Computed substitution analysis of an antibody Fv against a Gammaproteobacterial DUF411 domain-containing protein

The target is a DUF411 domain-containing protein from Gammaproteobacteria, and the sequence used may be one domain of it. The binder is an antibody Fv, a paired VH and VL. Residues are numbered sequentially along each chain, not by an antibody scheme.

Target sequence: MVFWLASPEKEAIAAITVYKSPTCGCCKEWISHLERHDFAVSVVNRNDVLPKKRELGVPTRLYSCHTARVAGYVVEGHVPAEDIMRLLERKPNIRGIGVAGMPIGSPGMEQGSRKDPYTVFAFDKSHNTSVFSRH

Starting design: VH: QVQLLQGGAGLLKPSETLSLTCAVYGGSVGNFLWSWIRQPPGKGLEWIGEILPFVGINYNPSLESRISISVDTSKNQVFLRVRFVTAADTAVYFCSGLILATPRGEPPIIWGQGTMVTVSS VL: DIVMTQSPLSLPVTPGEPASISCRSSQSVVDKFGVNELVWYLQKPGQAPHLLIYLASRRASGVPGRFSGSGSGTDFTLKISRVEVEDVGVYYCMQTEEYPHTFGQGTKLEIK

Predicted structure:
């Protein structure tokens, strides 16, 4: 009699810690997007996420509904998993990447076929920003 | 073009509640970091507080027990309430918004026109 | 609260001449990353304030090149290299390092 062999558990690409409000629905959808791309996500709920954004050095103009950390980088807002993977592969000398606000059609903000253009910005500790990718 | 239009009652008696609105046109209220600032007649500016919708709120501690800032997404508006007003609350009240959903990355800060609030003594 | 102190409080200037406004904070407005959390606003007569300078030295979009900001820590300066008639109004510095955010008293720039 042959037993079913369990498949080995899939290894996560990286561990990501996400800081969000308990009531943030689009944050939850973004987390699902990351999990579908094999990130291991830990959630830390905060009634107020603004102090964490300041602690992690997120430029005010890039603020979004959630803030995340991965491999020493900061990820602000609805950044596509593919851009996070590119960040981790290239390991640039930056503080992080971010998408300001909640652009319609970004990961976790899908509304049918509508997709508004948005930019993923790289930022450093001095609040200098540059284009990381365009969508 | 994004525009802010302020509303609310301008004449109050002591102990009443001040209620002010800031409506945004050409953008979604959820894509702004909002601030309320006031200016007594002939005087300087005082920061009242800020809200990032769905994320957090910070108040000036000197006013914290009496104020609330909130958002109504169905009306696309930000609100300021100040309870138990006195003559010291007489000022022009401004809302200000930092636009977060801009692809340019510069901080486009816009201000409402201001609302004059007078509290009789 | 961080107290922001501006000088002078009144600044009469002849058009074409330079102007300089000082802003001092009662404690450092530098964040843990070395960034100066200091903003300059201009409030023209009868208007709401508008942004001139952020992070102490970065000129906001659409602000003429004659405006510049400098300084660090507790001492900051706004300079106008050649004052124009349209520069009339009240200039405010504001710190954003600590809650509550606080403004200086204002500097009224007037044409002589």
């Amino acid at each position: 009699m042959v037993f079913w062999l369990a498949s080995p558990e899939k290894e996560a690409i990286a561990a990501i810690t996400v800081y969000k409000s308990p009531t943030c629905g689009c944050c939850k959808e973004w987390i699902s997007h990351l999990e579908r791309h094999d990130f291991a996500v830990s959630v830390v709920n905060r009634n107020d996420v603004l102090p964490k954004k300041r602690e992690l050095g997120v430029p005010t103009r890039l603020y979004s509904c959630h803030t995340a950390r991965v491999a020493g980088y900061v990820v602000e807002g609805h950044v596509p998993a593919e851009d996070i993977m590119r960040l981790l592969e290239r390991k640039p000398n930056i503080r992080g990447i971010g998408v300001a606000g909640m652009p319609i059609g970004s990961p976790g903000m899908e509304q049918g076929s509508r997709k508004d253009p948005y930019t993923v910005f790289a930022f450093d500790k001095s609040h200098n920003t540059s284009v990381f990718s365009r969508h | 073009q994004v525009q802010l239009l302020q509303g609310g009652a301008g004449l109050l008696k002591p102990s009443e509640t001040l209620s002010l609105t800031c409506a945004v046109y050409g953008g979604s209220v959820g894509n702004f970091l909002w601030s309320w600032i006031r200016q007594p007649p002939g005087k300087g500016l005082e920061w009242i507080g800020e809200i990032l919708p769905f994320v957090g709120i910070n108040y000036n501690p000197s006013l914290e027990s009496r104020i609330s800032i909130s958002v109504d997404t169905s009306k696309n508006q930000v609100f300021l309430r100040v309870r138990f007003v006195t003559a010291a609350d007489t000022a022009v009240y401004f809302c200000s918004g930092l636009i977060l959903a801009t692809p340019r990355g510069e901080p486009p800060i816009i201000w409402g026109q201001g609302t004059m609030v007078t509290v009789s003594s | 609260d961080i107290v922001m102190t501006q000088s002078p409080l009144s600044l009469p200037v002849t058009p074409g001449e330079p102007a300089s406004i000082s802003c001092r904070s009662s404690q450092s407005v530098v964040d843990k990353f070395g960034v100066n959390e200091l903003v300059w606003y201009l409030q023209k007569p009868g208007q709401a304030p508008h942004l001139l300078i952020y992070l102490a030295s970065r000129r906001a979009s659409g602000v003429p090149g004659r405006f510049s900001g400098s300084g660090s820590g507790t001492d900051f300066t706004l300079k106008i290299s050649r004052v124009e008639v349209e520069d009339v109004g009240v200039y405010y510095c504001m710190q954003t390092e600590e809650y509550p955010h606080t403004f200086g008293q204002g500097t009224k720039l007037e044409i002589k």

In the starting model, both chains contact the target. VH covers a largely greasy patch. In CDR-H1, the N31 side chain hydrogen-bonds to the backbone of target M102. In CDR-H2, L52 packs against target L50 and Y63, F54 against M102, and V55 against V49, L50 and C65, with a backbone-to-backbone hydrogen bond to V49. In CDR-H3, L98 meets target T60, while L100 and P107 lie against R61. VL holds the neighbouring surface: K32 and F33 sit at target E55, V35 and L55 at H127, and R58 hydrogen-bonds around S126 to N128.

All structures and binding changes here are computed, the latter taken from a structure prediction model's own assessment of each variant's interface; nothing is measured. Each mutant is compared with the working design, which changes only when a substitution is predicted to improve it.

1. The first mutant carries VH I57→T, in CDR-H2. Once this substitution is made, the binder is predicted to grip the target about as tightly as the working design does, which stays as it is. I57 only grazes target D48 and L50, and T57 does the same. A side chain with so little contact probably has little to lose when it becomes smaller and more polar.

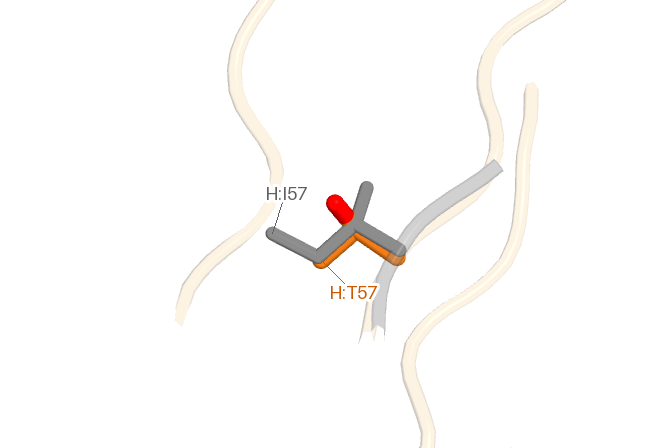
VH I57→T in close-up, with the old side chain gray and the new one orange; no target residue, which would be blue, is close enough to be drawn. Dashes in these pictures mark polar contacts in a single prediction; the text counts only contacts that most of the models share.

2. The next substitution is VH V55→Y, also in CDR-H2. Taken alone, this mutant is predicted to bind the target much less tightly than the working design, and it is set aside. V55 packs against target V49, L50 and C65. Y55 keeps the backbone hydrogen bond to V49 but shifts its packing to C24, C65 and M102, and neighbouring VH F54 loses M102. The likely problem is bulk: tyrosine is far larger than valine.

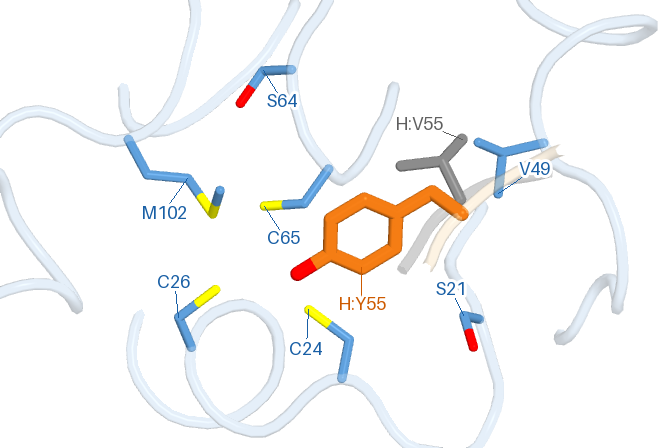
VH V55→Y beside target residues V49, C65, C24 and M102.

3. VH N31→F changes CDR-H1. For this mutant, predicted binding to the target is lower, so N31 stays. The asparagine side chain hydrogen-bonds to the backbone of target M102. Phenylalanine cannot, though it packs against target G101, M102 and P103. The added greasy contact apparently does not repay the lost polar one.

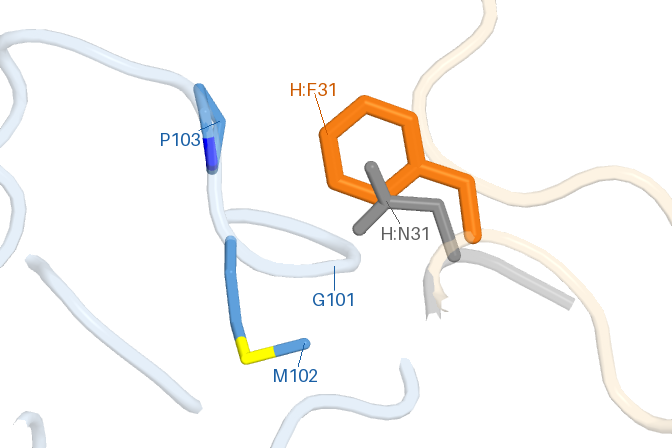
VH N31→F beside target residues G101, M102 and P103.

4. VH V55→I returns to CDR-H2 with a smaller enlargement. So, the mutant versus the working design: the mutant is predicted to bind much more weakly, and V55 is retained. I55 still packs against target L50 and C65, but the contact with V49 and the backbone hydrogen bond there are gone, as is the packing of VH L100 on target Y63. Isoleucine is as greasy as valine, so its slightly greater size is the likelier cause.

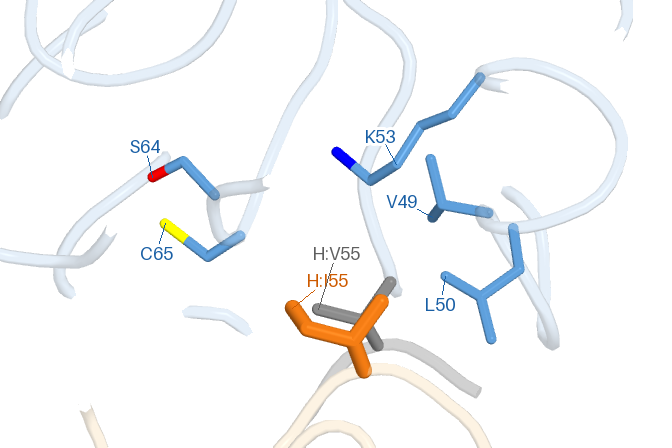
VH V55→I beside target residues V49, L50 and C65.

5. VH P53→I alters a CDR-H2 residue with no steady target contact. The verdict on this substitution is improved predicted binding, and I53 is carried forward into the working design. I53 itself only grazes target M102. Around it, VH V55 gains packing on target K53, VH L100 gains A100, and the backbone of VH P103 gains a hydrogen bond to T119, while VH L52 loses L50. The benefit may therefore be largely indirect, though the contacts cannot prove it.

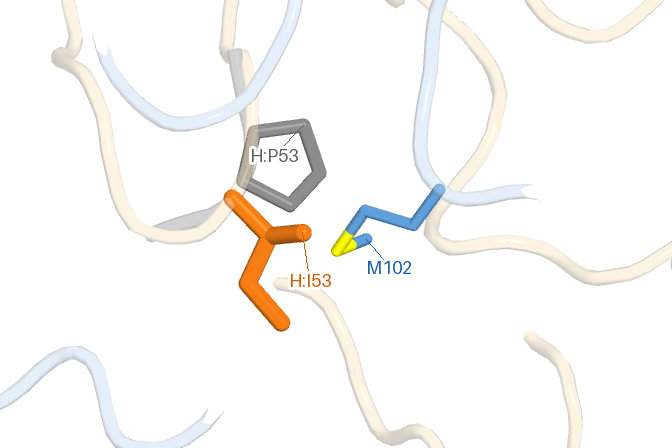
VH P53→I beside target residue M102.

6. VH F54→G removes a whole side chain next to the new I53. Once it is made, the binder is predicted to grip the target more loosely than the working design does, so F54 stays. The phenylalanine packs against target C24 and M102, and its backbone hydrogen-bonds to S21. Glycine keeps the backbone bond but has no side chain to fill the space, and the loss of that aromatic packing is the simplest explanation.

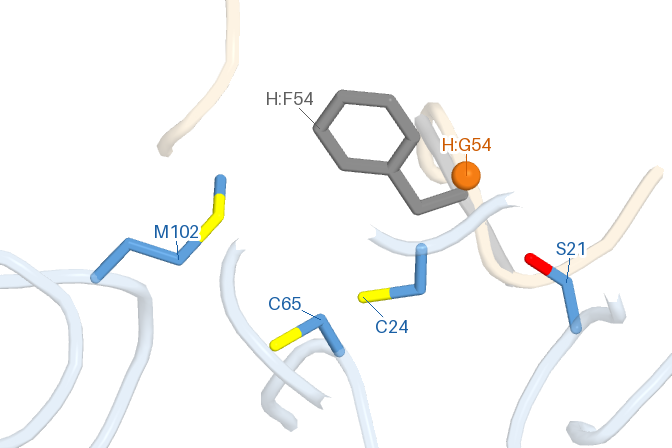
VH F54→G beside target residues S21, C24 and M102.

7. VH V55→T swaps valine for a more polar residue of nearly the same size. Taken alone, this mutant is predicted to bind the target about as tightly as the working design, which keeps its valine. T55 retains the backbone hydrogen bond to target V49 and the packing on L50 and C65, but gives up side-chain packing on V49 and K53. Matching size seems to matter more here than greasiness.

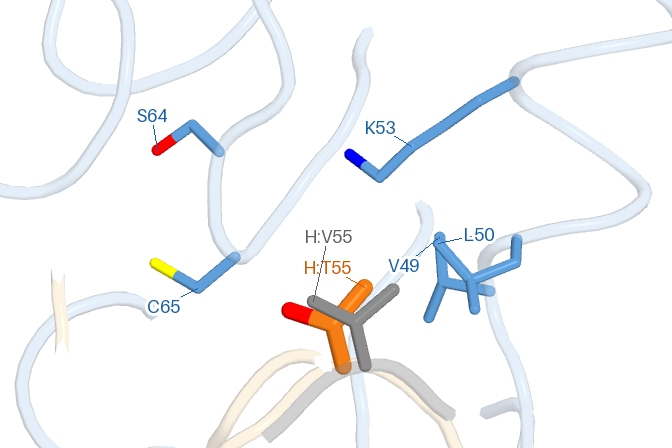
VH V55→T beside target residues V49, L50, K53 and C65.

8. VH N58→D puts a negative charge at the edge of CDR-H2. For this mutant, predicted binding is lower, and N58 remains. The asparagine merely grazes target L50, whereas D58 comes close to target D48, which is also negative. Repulsion between like charges is the probable cost.

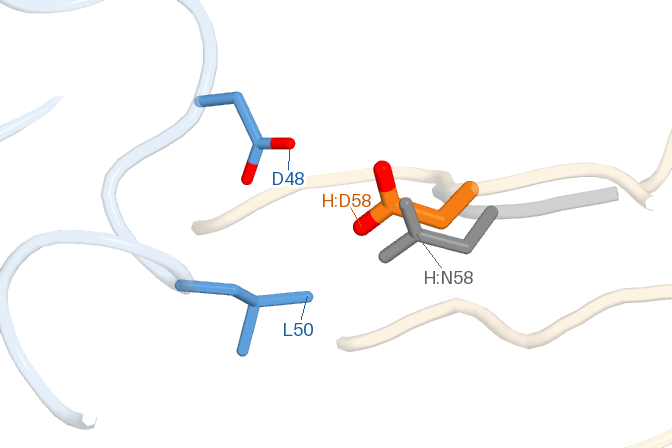
VH N58→D beside target residues D48 and L50.

9. VH N31→V tests a small greasy residue in CDR-H1. So, the mutant versus the working design: the mutant is predicted to bind much more weakly, and N31 stays. The asparagine's hydrogen bond to the backbone of target M102 and its packing there both vanish, leaving V31 without a steady contact. In CDR-H3, VH L100 also loses target Y63, and the backbone of VH G105 loses its hydrogen bond to R61. As with phenylalanine, the missing polar group is a reasonable suspect.

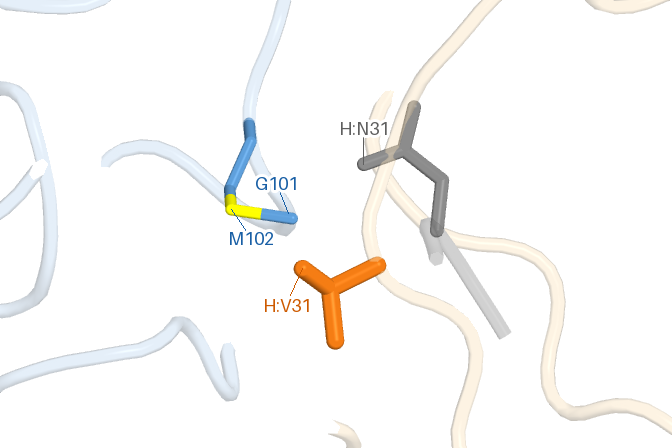
VH N31→V beside target residues G101 and M102.

10. VL K32→L moves to the light chain, in CDR-L1. The verdict on this substitution is unchanged predicted binding, and the lysine is kept. The K32 side chain hydrogen-bonds to the backbone of target E55 and packs against that residue, while L32 only grazes it. This contact appears to contribute little, even though lysine and glutamate carry opposite charges.

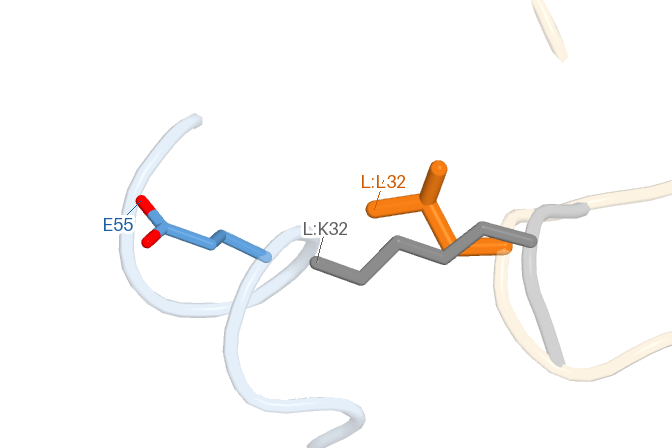
VL K32→L beside target residue E55.

11. VH L33→E places a charge in CDR-H1. Once it is made, the binder is predicted to grip the target much more loosely than the working design does, and L33 stays. L33 only skims target T60 and Y63, and E33 still skims T60. The losses lie in CDR-H3: VH L100 leaves target A100, the backbone of VH P103 loses T119, and VH P107 leaves R61. A charged residue may fit poorly in this greasy setting and unsettle the loop.

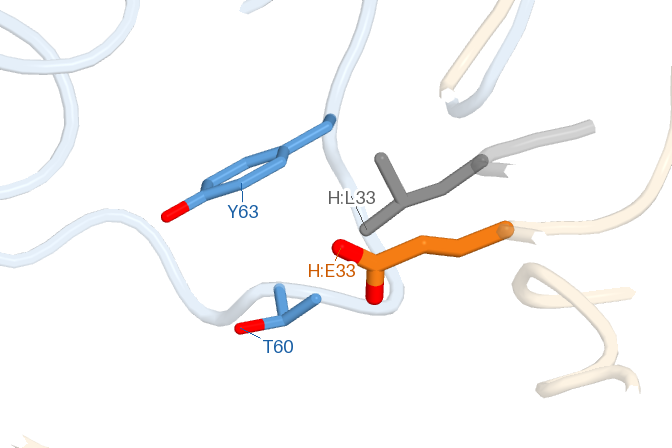
VH L33→E beside target residues T60 and Y63.

12. VH L98→Q changes the start of CDR-H3. Taken alone, this mutant is predicted to bind the target much less tightly than the working design, so the leucine is retained. Both L98 and Q98 pack against target T60, so the listed contacts do not explain the drop. Glutamine's polarity in place of a greasy side chain is one possible reason.

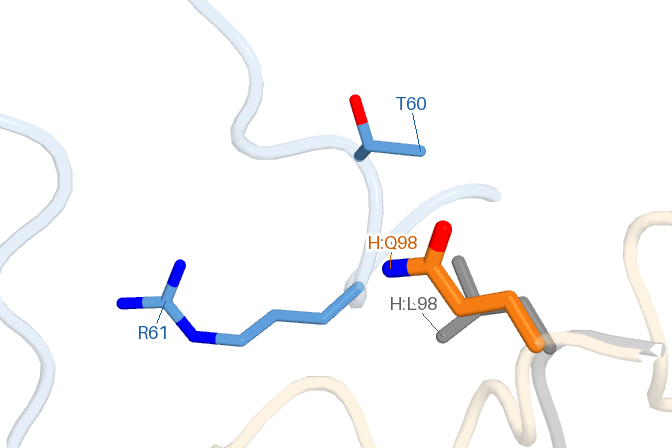
VH L98→Q beside target residues T60 and R61.

13. VH P107→D sets a negative residue near a positive one. For this mutant, predicted binding is steady, and P107 stays. The proline packs against target R61. D107 only grazes it, with no salt bridge formed, and the backbone of VH G105 loses its hydrogen bond to R61. Any help from opposite charges may simply offset these losses.

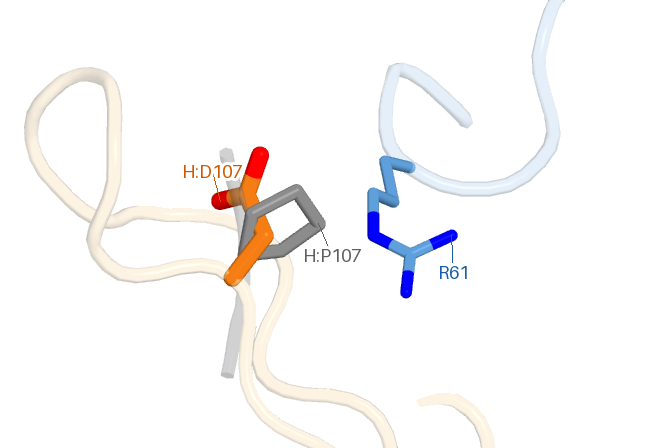
VH P107→D beside target residue R61.

14. VH L33→S revisits CDR-H1 with a small, uncharged polar residue. So, the mutant versus the working design: the mutant is predicted to bind more weakly, and L33 remains. S33 has no steady target contact. Nearby, the N31 side chain loses the backbone of target M102, and V55 loses its backbone bond to V49 and its packing on C65. New contacts arise too, including VH L52 on target L50, but evidently do not compensate. Losing leucine's greasy bulk is the likely fault.

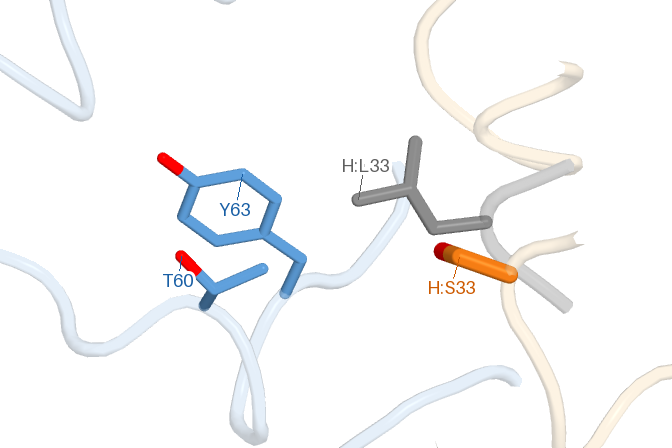
VH L33→S beside target residues T60 and Y63.

15. VH A101→V enlarges a CDR-H3 side chain. The verdict on this substitution is unchanged predicted binding, and A101 stays. The alanine grazes target A100 to P103, while V101 packs properly against G101 and P103. Meanwhile, the backbone of VH P103 loses its hydrogen bond to target T119. The gain and the loss may cancel.

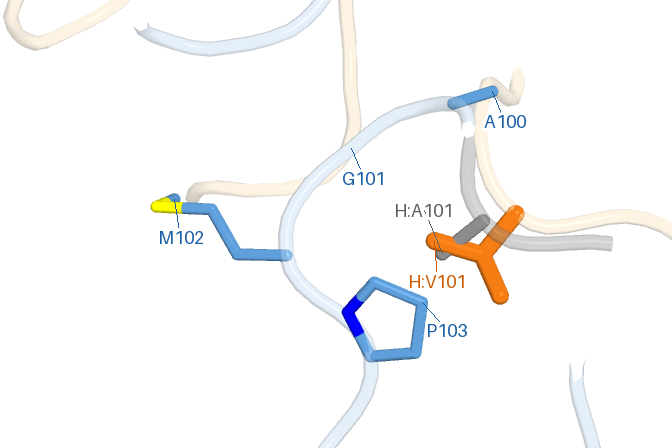
VH A101→V beside target residues A100, G101, M102 and P103.

16. VH P108→E alters a CDR-H3 residue that has no steady target contact. Once it is made, the binder is predicted to grip the target more tightly than the working design does, and E108 is carried forward. E108 does not touch the target either. The backbone of VH G105 gains a hydrogen bond to target T129, while that of VH P103 loses T119. This trade alone does not clearly explain the gain.

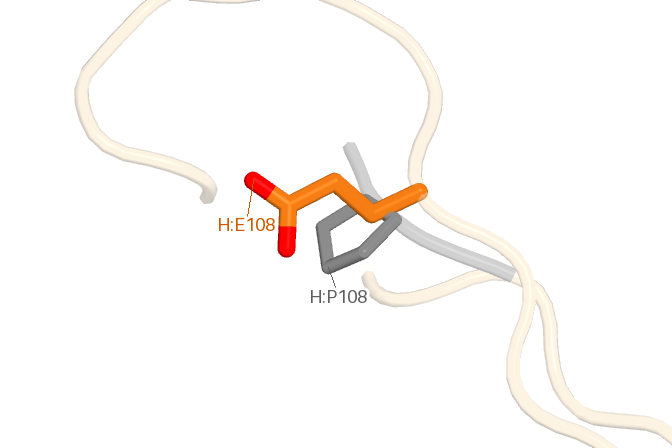
VH P108→E in close-up, with no target residue close enough to be drawn.

The best design overall is the last working design, carrying VH P53→I and P108→E. It is predicted to bind far better than the starting design, though whether it binds in reality is unknown.

Final design: VH: QVQLLQGGAGLLKPSETLSLTCAVYGGSVGNFLWSWIRQPPGKGLEWIGEILIFVGINYNPSLESRISISVDTSKNQVFLRVRFVTAADTAVYFCSGLILATPRGEPEIIWGQGTMVTVSS VL: DIVMTQSPLSLPVTPGEPASISCRSSQSVVDKFGVNELVWYLQKPGQAPHLLIYLASRRASGVPGRFSGSGSGTDFTLKISRVEVEDVGVYYCMQTEEYPHTFGQGTKLEIK

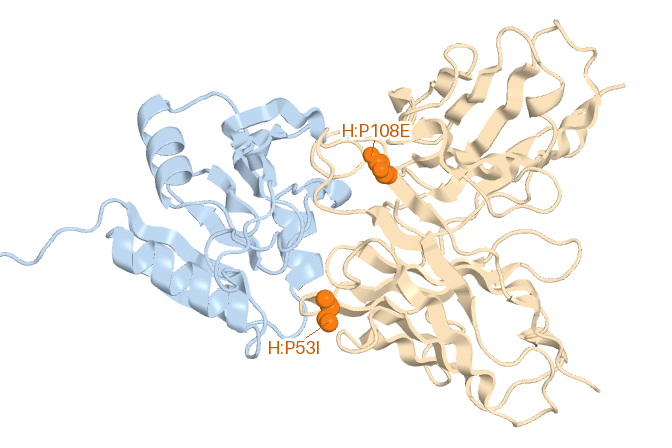
The whole final complex, with the target pale blue, the binder pale orange, and the side chains that differ from the start shown as orange spheres.

What this target wants from a binder, as far as the predictions show, is a well-fitted VH surface. At VH 55, beside target V49, L50 and C65, they favor a compact branched side chain: valine and threonine serve equally, while isoleucine and tyrosine are too much. At VH 31 they favor asparagine, whose side chain reaches the backbone of target M102; neither greasy replacement holds up. VH 54 calls for aromatic bulk against C24 and M102, at least over bare glycine. VH 33 and 98, near T60, favor leucine over the polar or charged residues tried.

Negative charge is best kept away from target D48, but its effect depends on place, being tolerated at VH 107 beside R61. VH 57 and 101 and VL 32 accept the single changes tried. The two improvements, at VH 53 and 108, come at positions with no steady target contact beforehand, so residues beside the interface deserve testing too, even when the contacts cannot fully say why they help. The other VL contacts, including F33 and R58, are untested, and their importance remains open.